# A two-helix minibinder against MoaD

The starting design was a 64-residue minibinder that laid two helices and an N-terminal loop against the bacterial molybdenum cofactor biosynthesis protein MoaD. None of these binders was made or assayed, so every structure and outcome here is a prediction.

Target sequence: MPTFRIPTPLRPYSGGNSQVQVSGDTVGDALDDLTGRYPELRQHLYDGHQLRNFVNIYLNQEDIRYGEGVATTVEEDDTLMIVPSIAGG

Starting binder: NPISLDDEYKYSEEIVAAILDQARILVRMIRNGGGSSKETIEQLEFLLIFLEDVIKQLEEEAAQ

Structure prediction before any mutation:
Amino acid sequence: MPTFRIPTPLRPYSGGNSQVQVSGDTVGDALDDLTGRYPELRQHLYDGHQLRNFVNIYLNQEDIRYGEGVATTVEEDDTLMIVPSIAGG
Amino acid sequence: NPISLDDEYKYSEEIVAAILDQARILVRMIRNGGGSSKETIEQLEFLLIFLEDVIKQLEEEAAQ
Repeated sequence: MPTFRIPTPLRPYSGGNSQVQVSGDTVGDALDDLTGRYPELRQHLYDGHQLRNFVNIYLNQEDIRYGEGVATTVEEDDTLMIVPSIAGG
Repeated sequence: NPISLDDEYKYSEEIVAAILDQARILVRMIRNGGGSSKETIEQLEFLLIFLEDVIKQLEEEAAQ
């Protein structure tokens, strides 16, 4: 299963976990699984049904925006990382 | 760009550079647009989350 790495200041909102295993076939599915289990974490990452415009995801250290965004396919043993992405860059 | 398995949460040099680059982008946006102060604060607060992790990583490396 792919794994989300959680930045330290957000870990209180993911049950204290530094890493969370997730299910799903895409980055979007993995985000839905993560934030469905941790609603407080969702509030930091989402604006309604979409990621906040300054929240981005790296899949195996690659920016998903250079791929298919949240539709990017995830595979078993992939690592997902939450990163900042300030608009205009 | 290997991430050590012994380190629970370490950013690669490329990820650290990406985090720091977001700080440069935010400065440019403030200078060019004067931006909504609410949006700017939210972006800065989110960026601070990752800068704190970078600092913690450097502190841990210095303590080894």

Helix 2 supplied the broadest contact. Its F46 lay against MoaD's L45, F54, V55 and P84, its I49 and F50 met around the target's P7, and its D53 hydrogen-bonded to the target's T8. Helix 1 ran from MoaD's Y58 toward I86 in the C-terminal tail, while the binder's loop rested near target residues R5 and M81. Each variant was built on the best design so far, the current lead, and compared with it.

## The helices and their connecting loop

G34→E, in the loop between the binder's helices, left the ranking about where it was. Neither residue made lasting contact with MoaD, so the new charge had no evident partner.

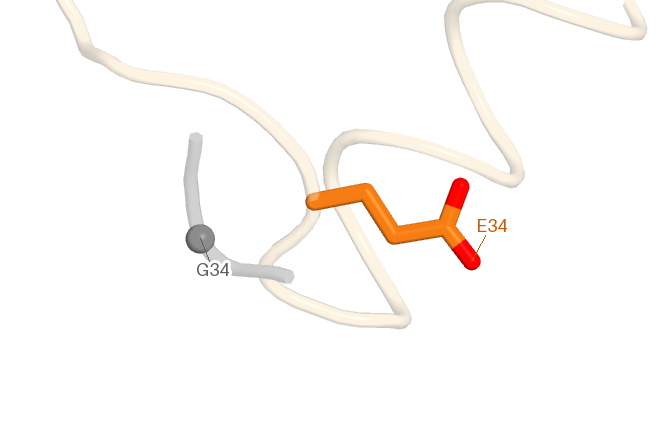
G34→E, with no target residue near enough to draw; close-ups show the old side chain in gray, the new one in orange and target residues in blue. Here and below, any dashes link polar atoms that lie close in one sampled model; only those that persist from model to model count as bonds in the text.

The combination K10→S, Q22→L and D53→L ranked worse, and the model could not place it reliably. The binder's K10 had only grazed MoaD's R5, but Q22 had hydrogen-bonded to the backbone of target I86, and D53 to both the backbone and side chain of target T8. Leucine can make none of those bonds. That is a plausible cause, although the three replacements were not separated.

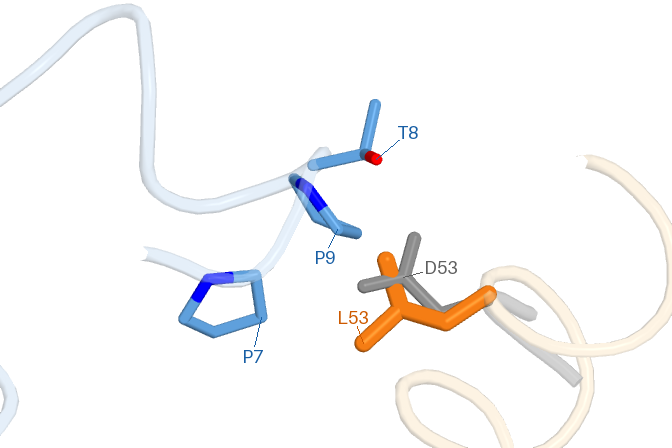
D53→L laid onto the earlier pose, beside target P7, T8 and P9.

With L48→A in helix 2, the design was about as likely to bind as before, by the model. Although its neighbors L47 and I49 both touched MoaD, position 48 stayed out of the interface with either side chain.

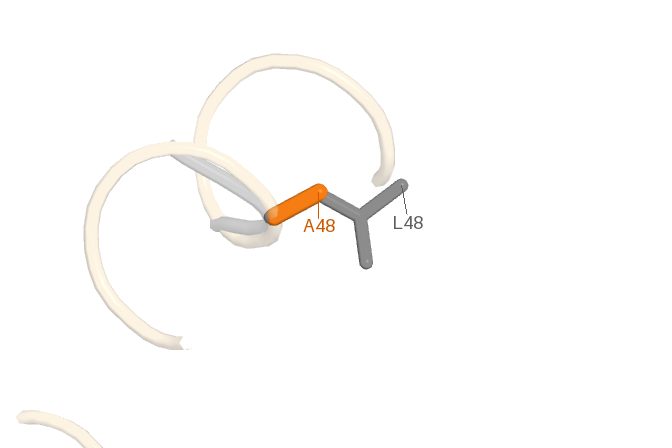
L48→A, with no target residue close enough to show.

Q22→I, L47→Y and I49→F together ranked far worse. In the current lead, L47 rested on MoaD's P84, and I49 fitted against its P7, P9 and L10. The variant had no dependable pose. Aromatic rings may have crowded those sites, and isoleucine could not keep Q22's hydrogen bond, but the loss cannot be assigned to any one replacement.

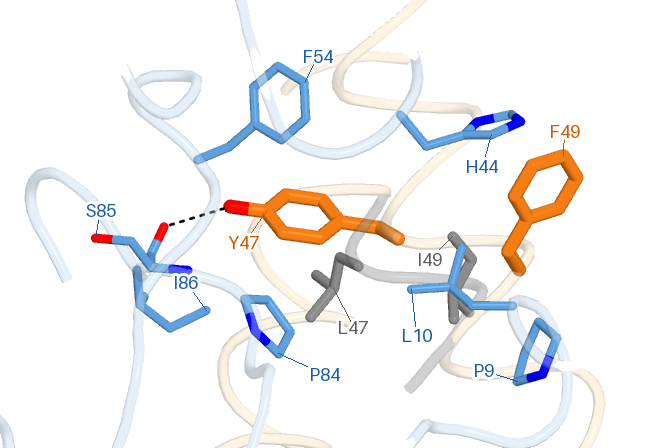
L47→Y and I49→F among target residues including P9, L10, F54 and P84.

## The N-terminal loop and the rim

I3→Q made no appreciable difference to the ranking. This position near the binder's N-terminus had no settled contact with MoaD, whether hydrophobic or polar.

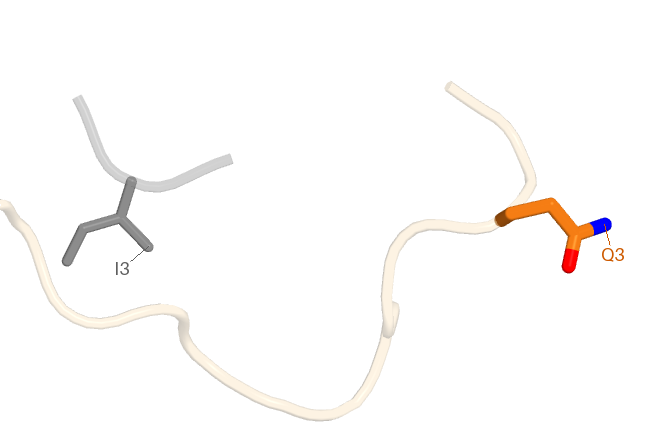
I3→Q, with the old binder laid onto the new pose and no target residue within drawing range.

Further along the loop, Y9→F also ranked level with the current lead. Phenylalanine lay against MoaD's R5, I6 and P7 just as tyrosine had, which suggests that the ring did the packing and the hydroxyl added little.

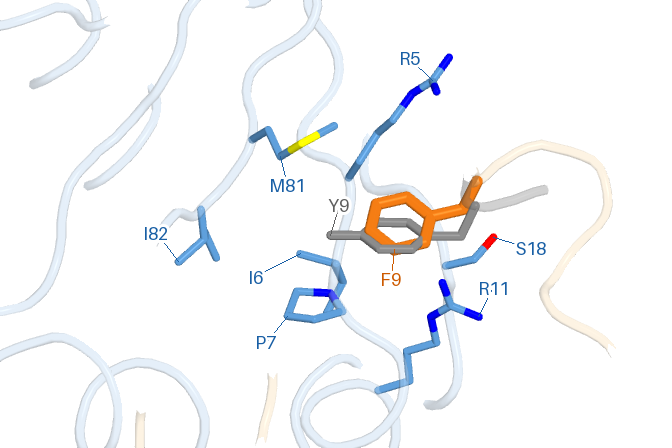
Y9→F with nearby target residues, including R5, I6, P7 and R11.

The helix 1 replacement M29→L left the modelled likelihood of binding essentially unchanged. Both side chains merely brushed the target's I86 and A87, so exchanging one hydrophobic residue for another probably altered little buried surface. The starting design remained the current lead.

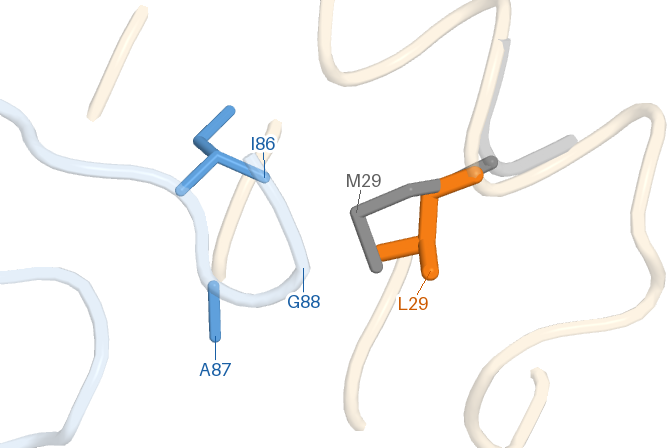
M29→L near target I86, A87 and G88.

## The aromatic center of helix 2

A variant carrying K10→Y, Q43→T and F46→Y was less likely to bind, by the model. Beforehand, K10 had skimmed MoaD's R5, Q43 had leaned on its F54 and I86, and F46 had occupied the hydrophobic patch around its L45 and V55. No reliable pose emerged afterward. A hydroxyl in that patch could be costly, as could a shorter, β-branched threonine in the helix, but this variant did not distinguish among its replacements.

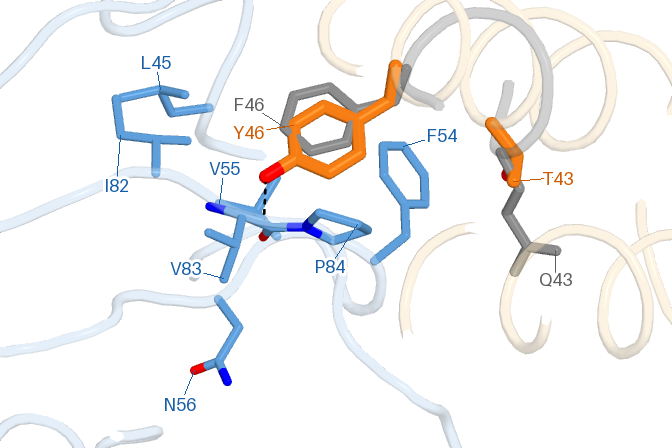
F46→Y and Q43→T with target residues including L45, F54, V55 and P84.

F50→P ranked far worse. The phenylalanine had bridged MoaD's P7 and the strand residues I82, V83 and P84, and the variant could not be placed with any certainty. Proline removes that broad ring and also lacks the amide hydrogen needed within a helix, so both packing and helix shape probably suffered.

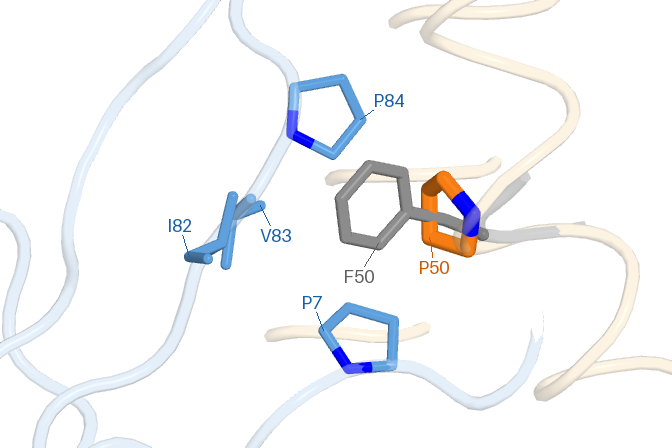
F50→P facing target P7, I82, V83 and P84.

## Helix 1 and the target's tail

E14→R, D21→R and I25→L, all in helix 1, made the design more likely to bind, by the model. Where E14 had lacked a steady partner, R14 lay against MoaD's Q61 and formed a salt bridge with its E62. L25 settled onto the target's terminal G89, whereas I25 had only skimmed the tail. Position 21 made no lasting contact before or after. Charge pairing and a closer fit to the tail are both reasonable explanations, though neither was isolated. All three replacements were carried forward in the new lead.

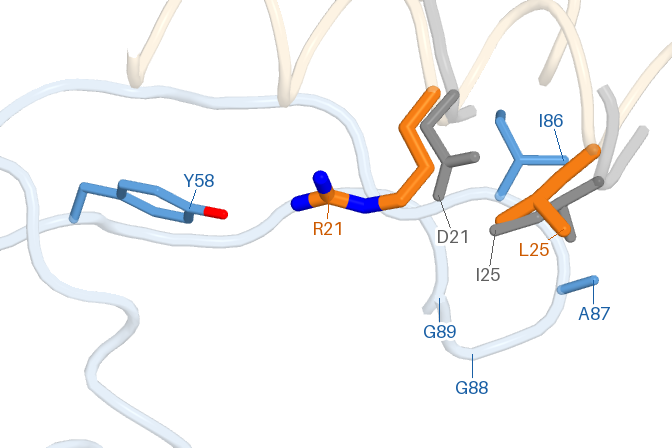
I25→L and D21→R with target Y58 and the tail from I86 to G89.

## Around the target's F54 and I86

Against this new lead, E39→D ranked about the same. The glutamate, early in helix 2, had hydrogen-bonded to MoaD's N53, and the shorter aspartate lost that contact. The bond was apparently worth little, as is common at an interface edge where water can substitute.

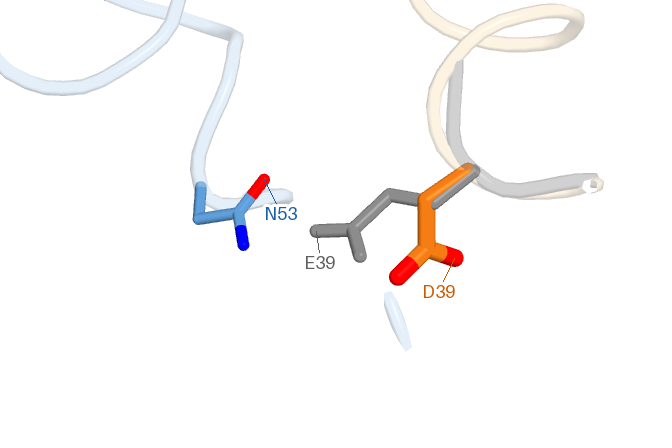
E39→D beside target N53.

F46→Y, this time alone, left the design far less likely to bind, by the model, and without a trustworthy pose. The sole addition was a hydroxyl on a ring that had been surrounded by MoaD's L45, F54, V55 and P84. That nonpolar site probably offered neither the room nor a good hydrogen-bond partner. Phenylalanine and tyrosine had been interchangeable at binder position 9, so the cost of a hydroxyl evidently depended on its surroundings.

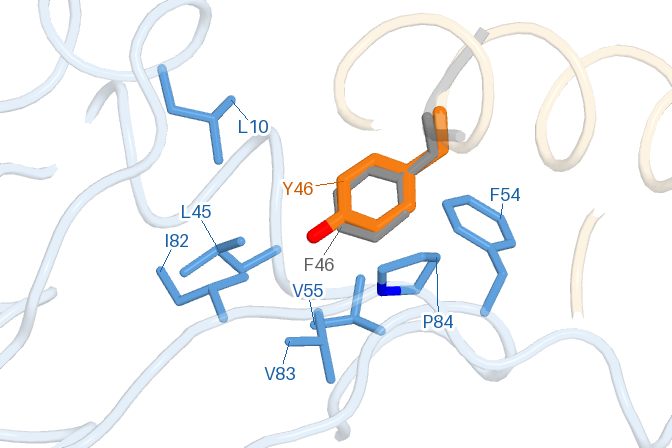
F46→Y amid target residues including L10, L45, F54, V55 and P84.

One helical turn away, E42→F ranked far worse too. The glutamate had lain against MoaD's F54, presumably through its methylene groups. An aromatic neighbor might seem to suit that ring, yet the model found no convincing arrangement. A rigid, bulky side chain may not have fitted, although the contacts do not settle the cause.

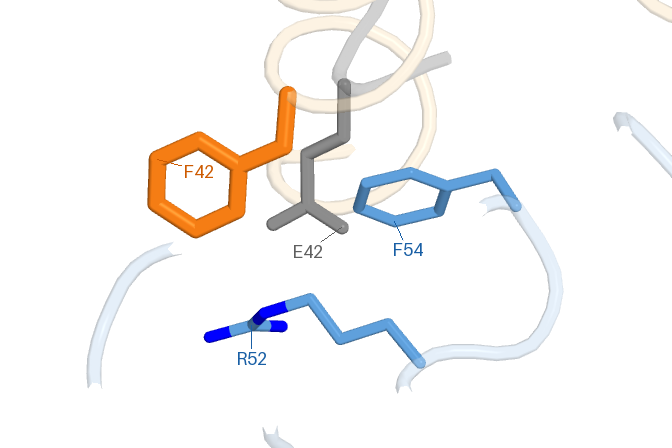
E42→F next to target R52 and F54.

The model judged L26→V, in helix 1, less likely to bind. Leucine had reached MoaD's I86, whereas the shorter valine did not, and the binder's Q43 lost its contact with I86 as well. New packing appeared elsewhere, with binder Y9 on target M81, I15 on target V83 and R21 on target I86. It apparently did not make up for the lost fit around the tail.

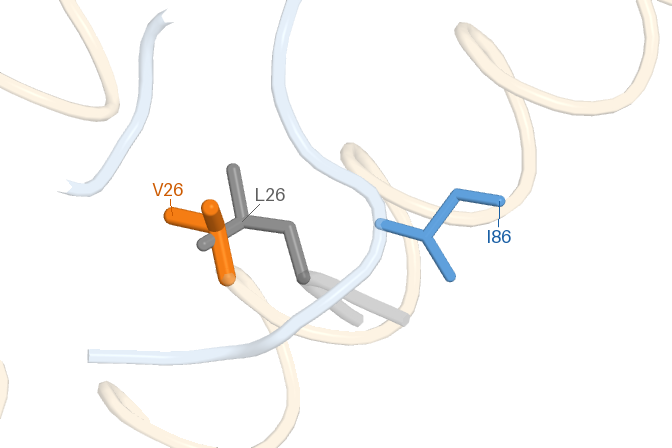
L26→V opposite target I86.

## Along the target's N-terminal segment

E8→Y, in the binder's loop, ranked far worse and gave no credible pose. E8 had made a backbone hydrogen bond to MoaD's R5. Tyrosine could in principle keep such a bond, so that contact alone does not explain the result. The ring may have shifted the loop, or the negative charge near the arginine may have mattered.

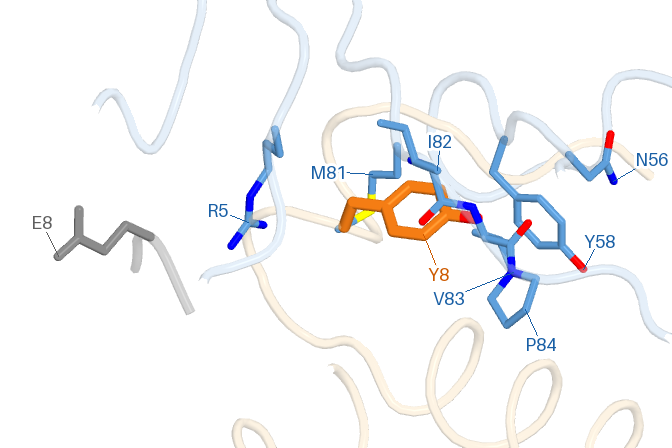
E8→Y laid onto the earlier pose, with target residues including R5, Y58 and M81.

Combining Y9→F, K10→A and F50→P made binding far less likely, by the model. In the current lead, Y9 rested on MoaD's R11, K10 grazed its R5, and F50 still spanned its P7 and I82 to P84. The variant had no well-defined placement. Since F50→P alone had been very damaging in the starting design and Y9→F had been neutral, the proline was the likeliest cause.

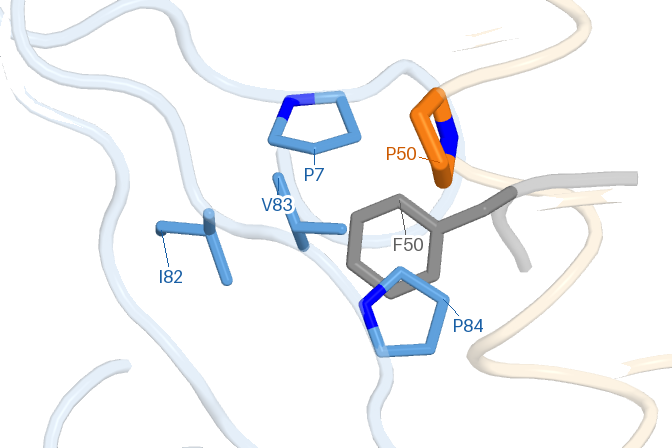
F50→P in the combined variant, with target P7, I82, V83 and P84.

E52→V, in helix 2, ranked better. The glutamate had packed against MoaD's P9 in the starting design but only brushed it in the current lead, and valine made firm contact there. A compact hydrocarbon side chain probably suited the nonpolar proline ring better than a flexible, charged one. V52 was carried forward.

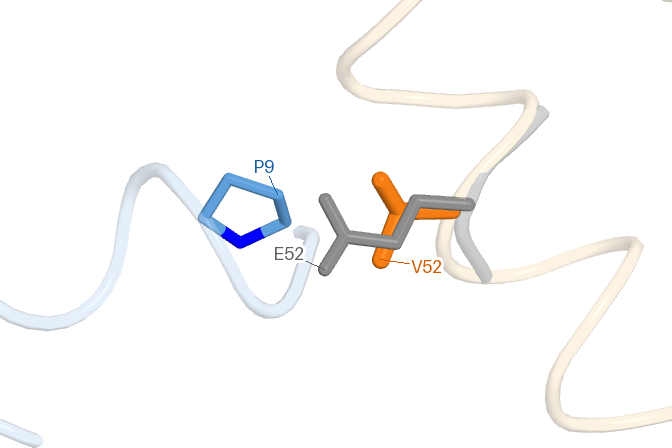
E52→V beside target P9.

## Across the target's sheet

A18→V, in helix 1, made the design more likely to bind, by the model, and joined the current lead. Alanine had lightly touched MoaD's Y58, and valine reached its V83 as well, though just as lightly. Meanwhile the binder's E8 lost its hydrogen bond and packing with target S18, and Y9 lost a hydrogen bond to target R11. Valine may have filled a little space over the sheet, but such faint contacts do not fully explain the gain.

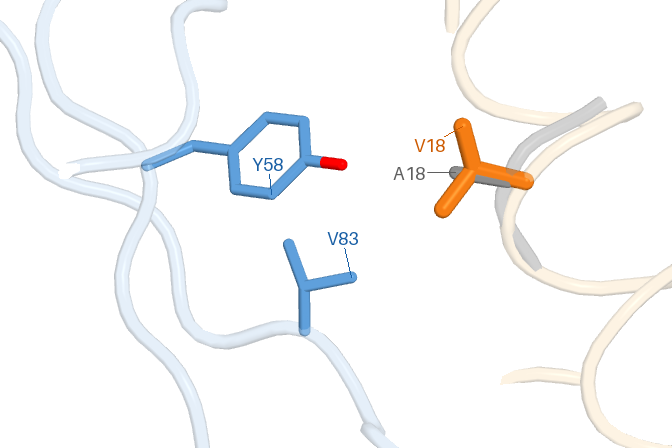
A18→V near target Y58 and V83.

E8→D, L25→K and F46→A together ranked far worse, with no reliable pose. E8 had hydrogen-bonded to MoaD's Q19 and, through the backbone, to its R5, while L25 had covered the target's I86 and G89. Aspartate shortened the first side chain, and lysine put a charge on the second. Alanine removed the F46 ring from the patch formed by target L45, F54, V55 and P84. That missing ring is a natural suspect, but any of the three could have contributed.

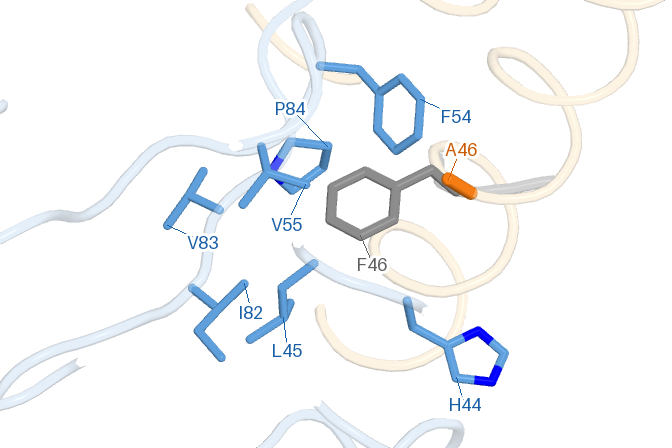
F46→A facing target residues including L45, F54, V55 and P84.

## The whole interface

The best design overall carried E14→R, A18→V, D21→R, I25→L and E52→V. It ranked far better than the start, and its interface was predicted with confidence.

Final binder: NPISLDDEYKYSERIVAVILRQARLLVRMIRNGGGSSKETIEQLEFLLIFLVDVIKQLEEEAAQ

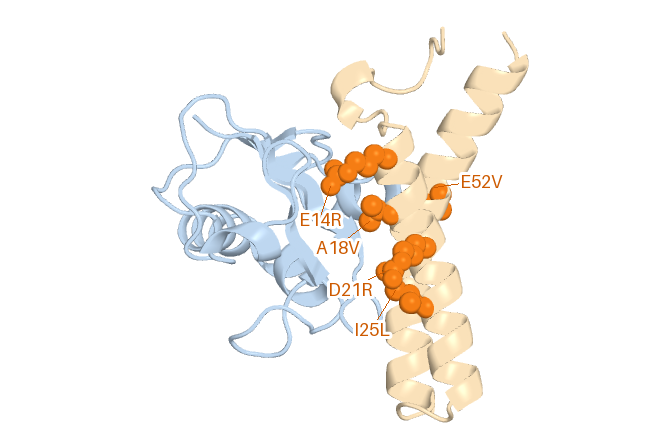
The final complex, with MoaD in pale blue, the binder in pale orange and side chains that differ from the start as orange spheres.

The predictions favored an unbroken helix 2 with a closely fitted hydrophobic face. That meant phenylalanine at binder position 46 against MoaD's L45, F54, V55 and P84, another at 50 between its P7 and I82, and aliphatic residues at 47 and 49. Beside this core, the binder's Q22 and D53 kept their hydrogen bonds to target I86 and T8. Both looked worth preserving as polar residues, although they were replaced only in combinations. The binder's loop from E8 to K10 ran along MoaD's R5 through backbone hydrogen bonds.

The predicted gains came around the edges: valine at 52 against the target's P9, valine at 18 over its sheet, and the group of R14, R21 and L25. In the final complex, R14 hydrogen-bonded to the backbone of MoaD's Q61 in place of the earlier salt bridge, while L25 and L26 covered the target's I86. The model disfavored a hydroxyl at binder position 46, proline at 50, phenylalanine at 42, tyrosine at 8 and the shorter valine at 26. What it favored for MoaD was a binder that kept the central rings and hydrogen bonds intact and added modest aliphatic packing around them.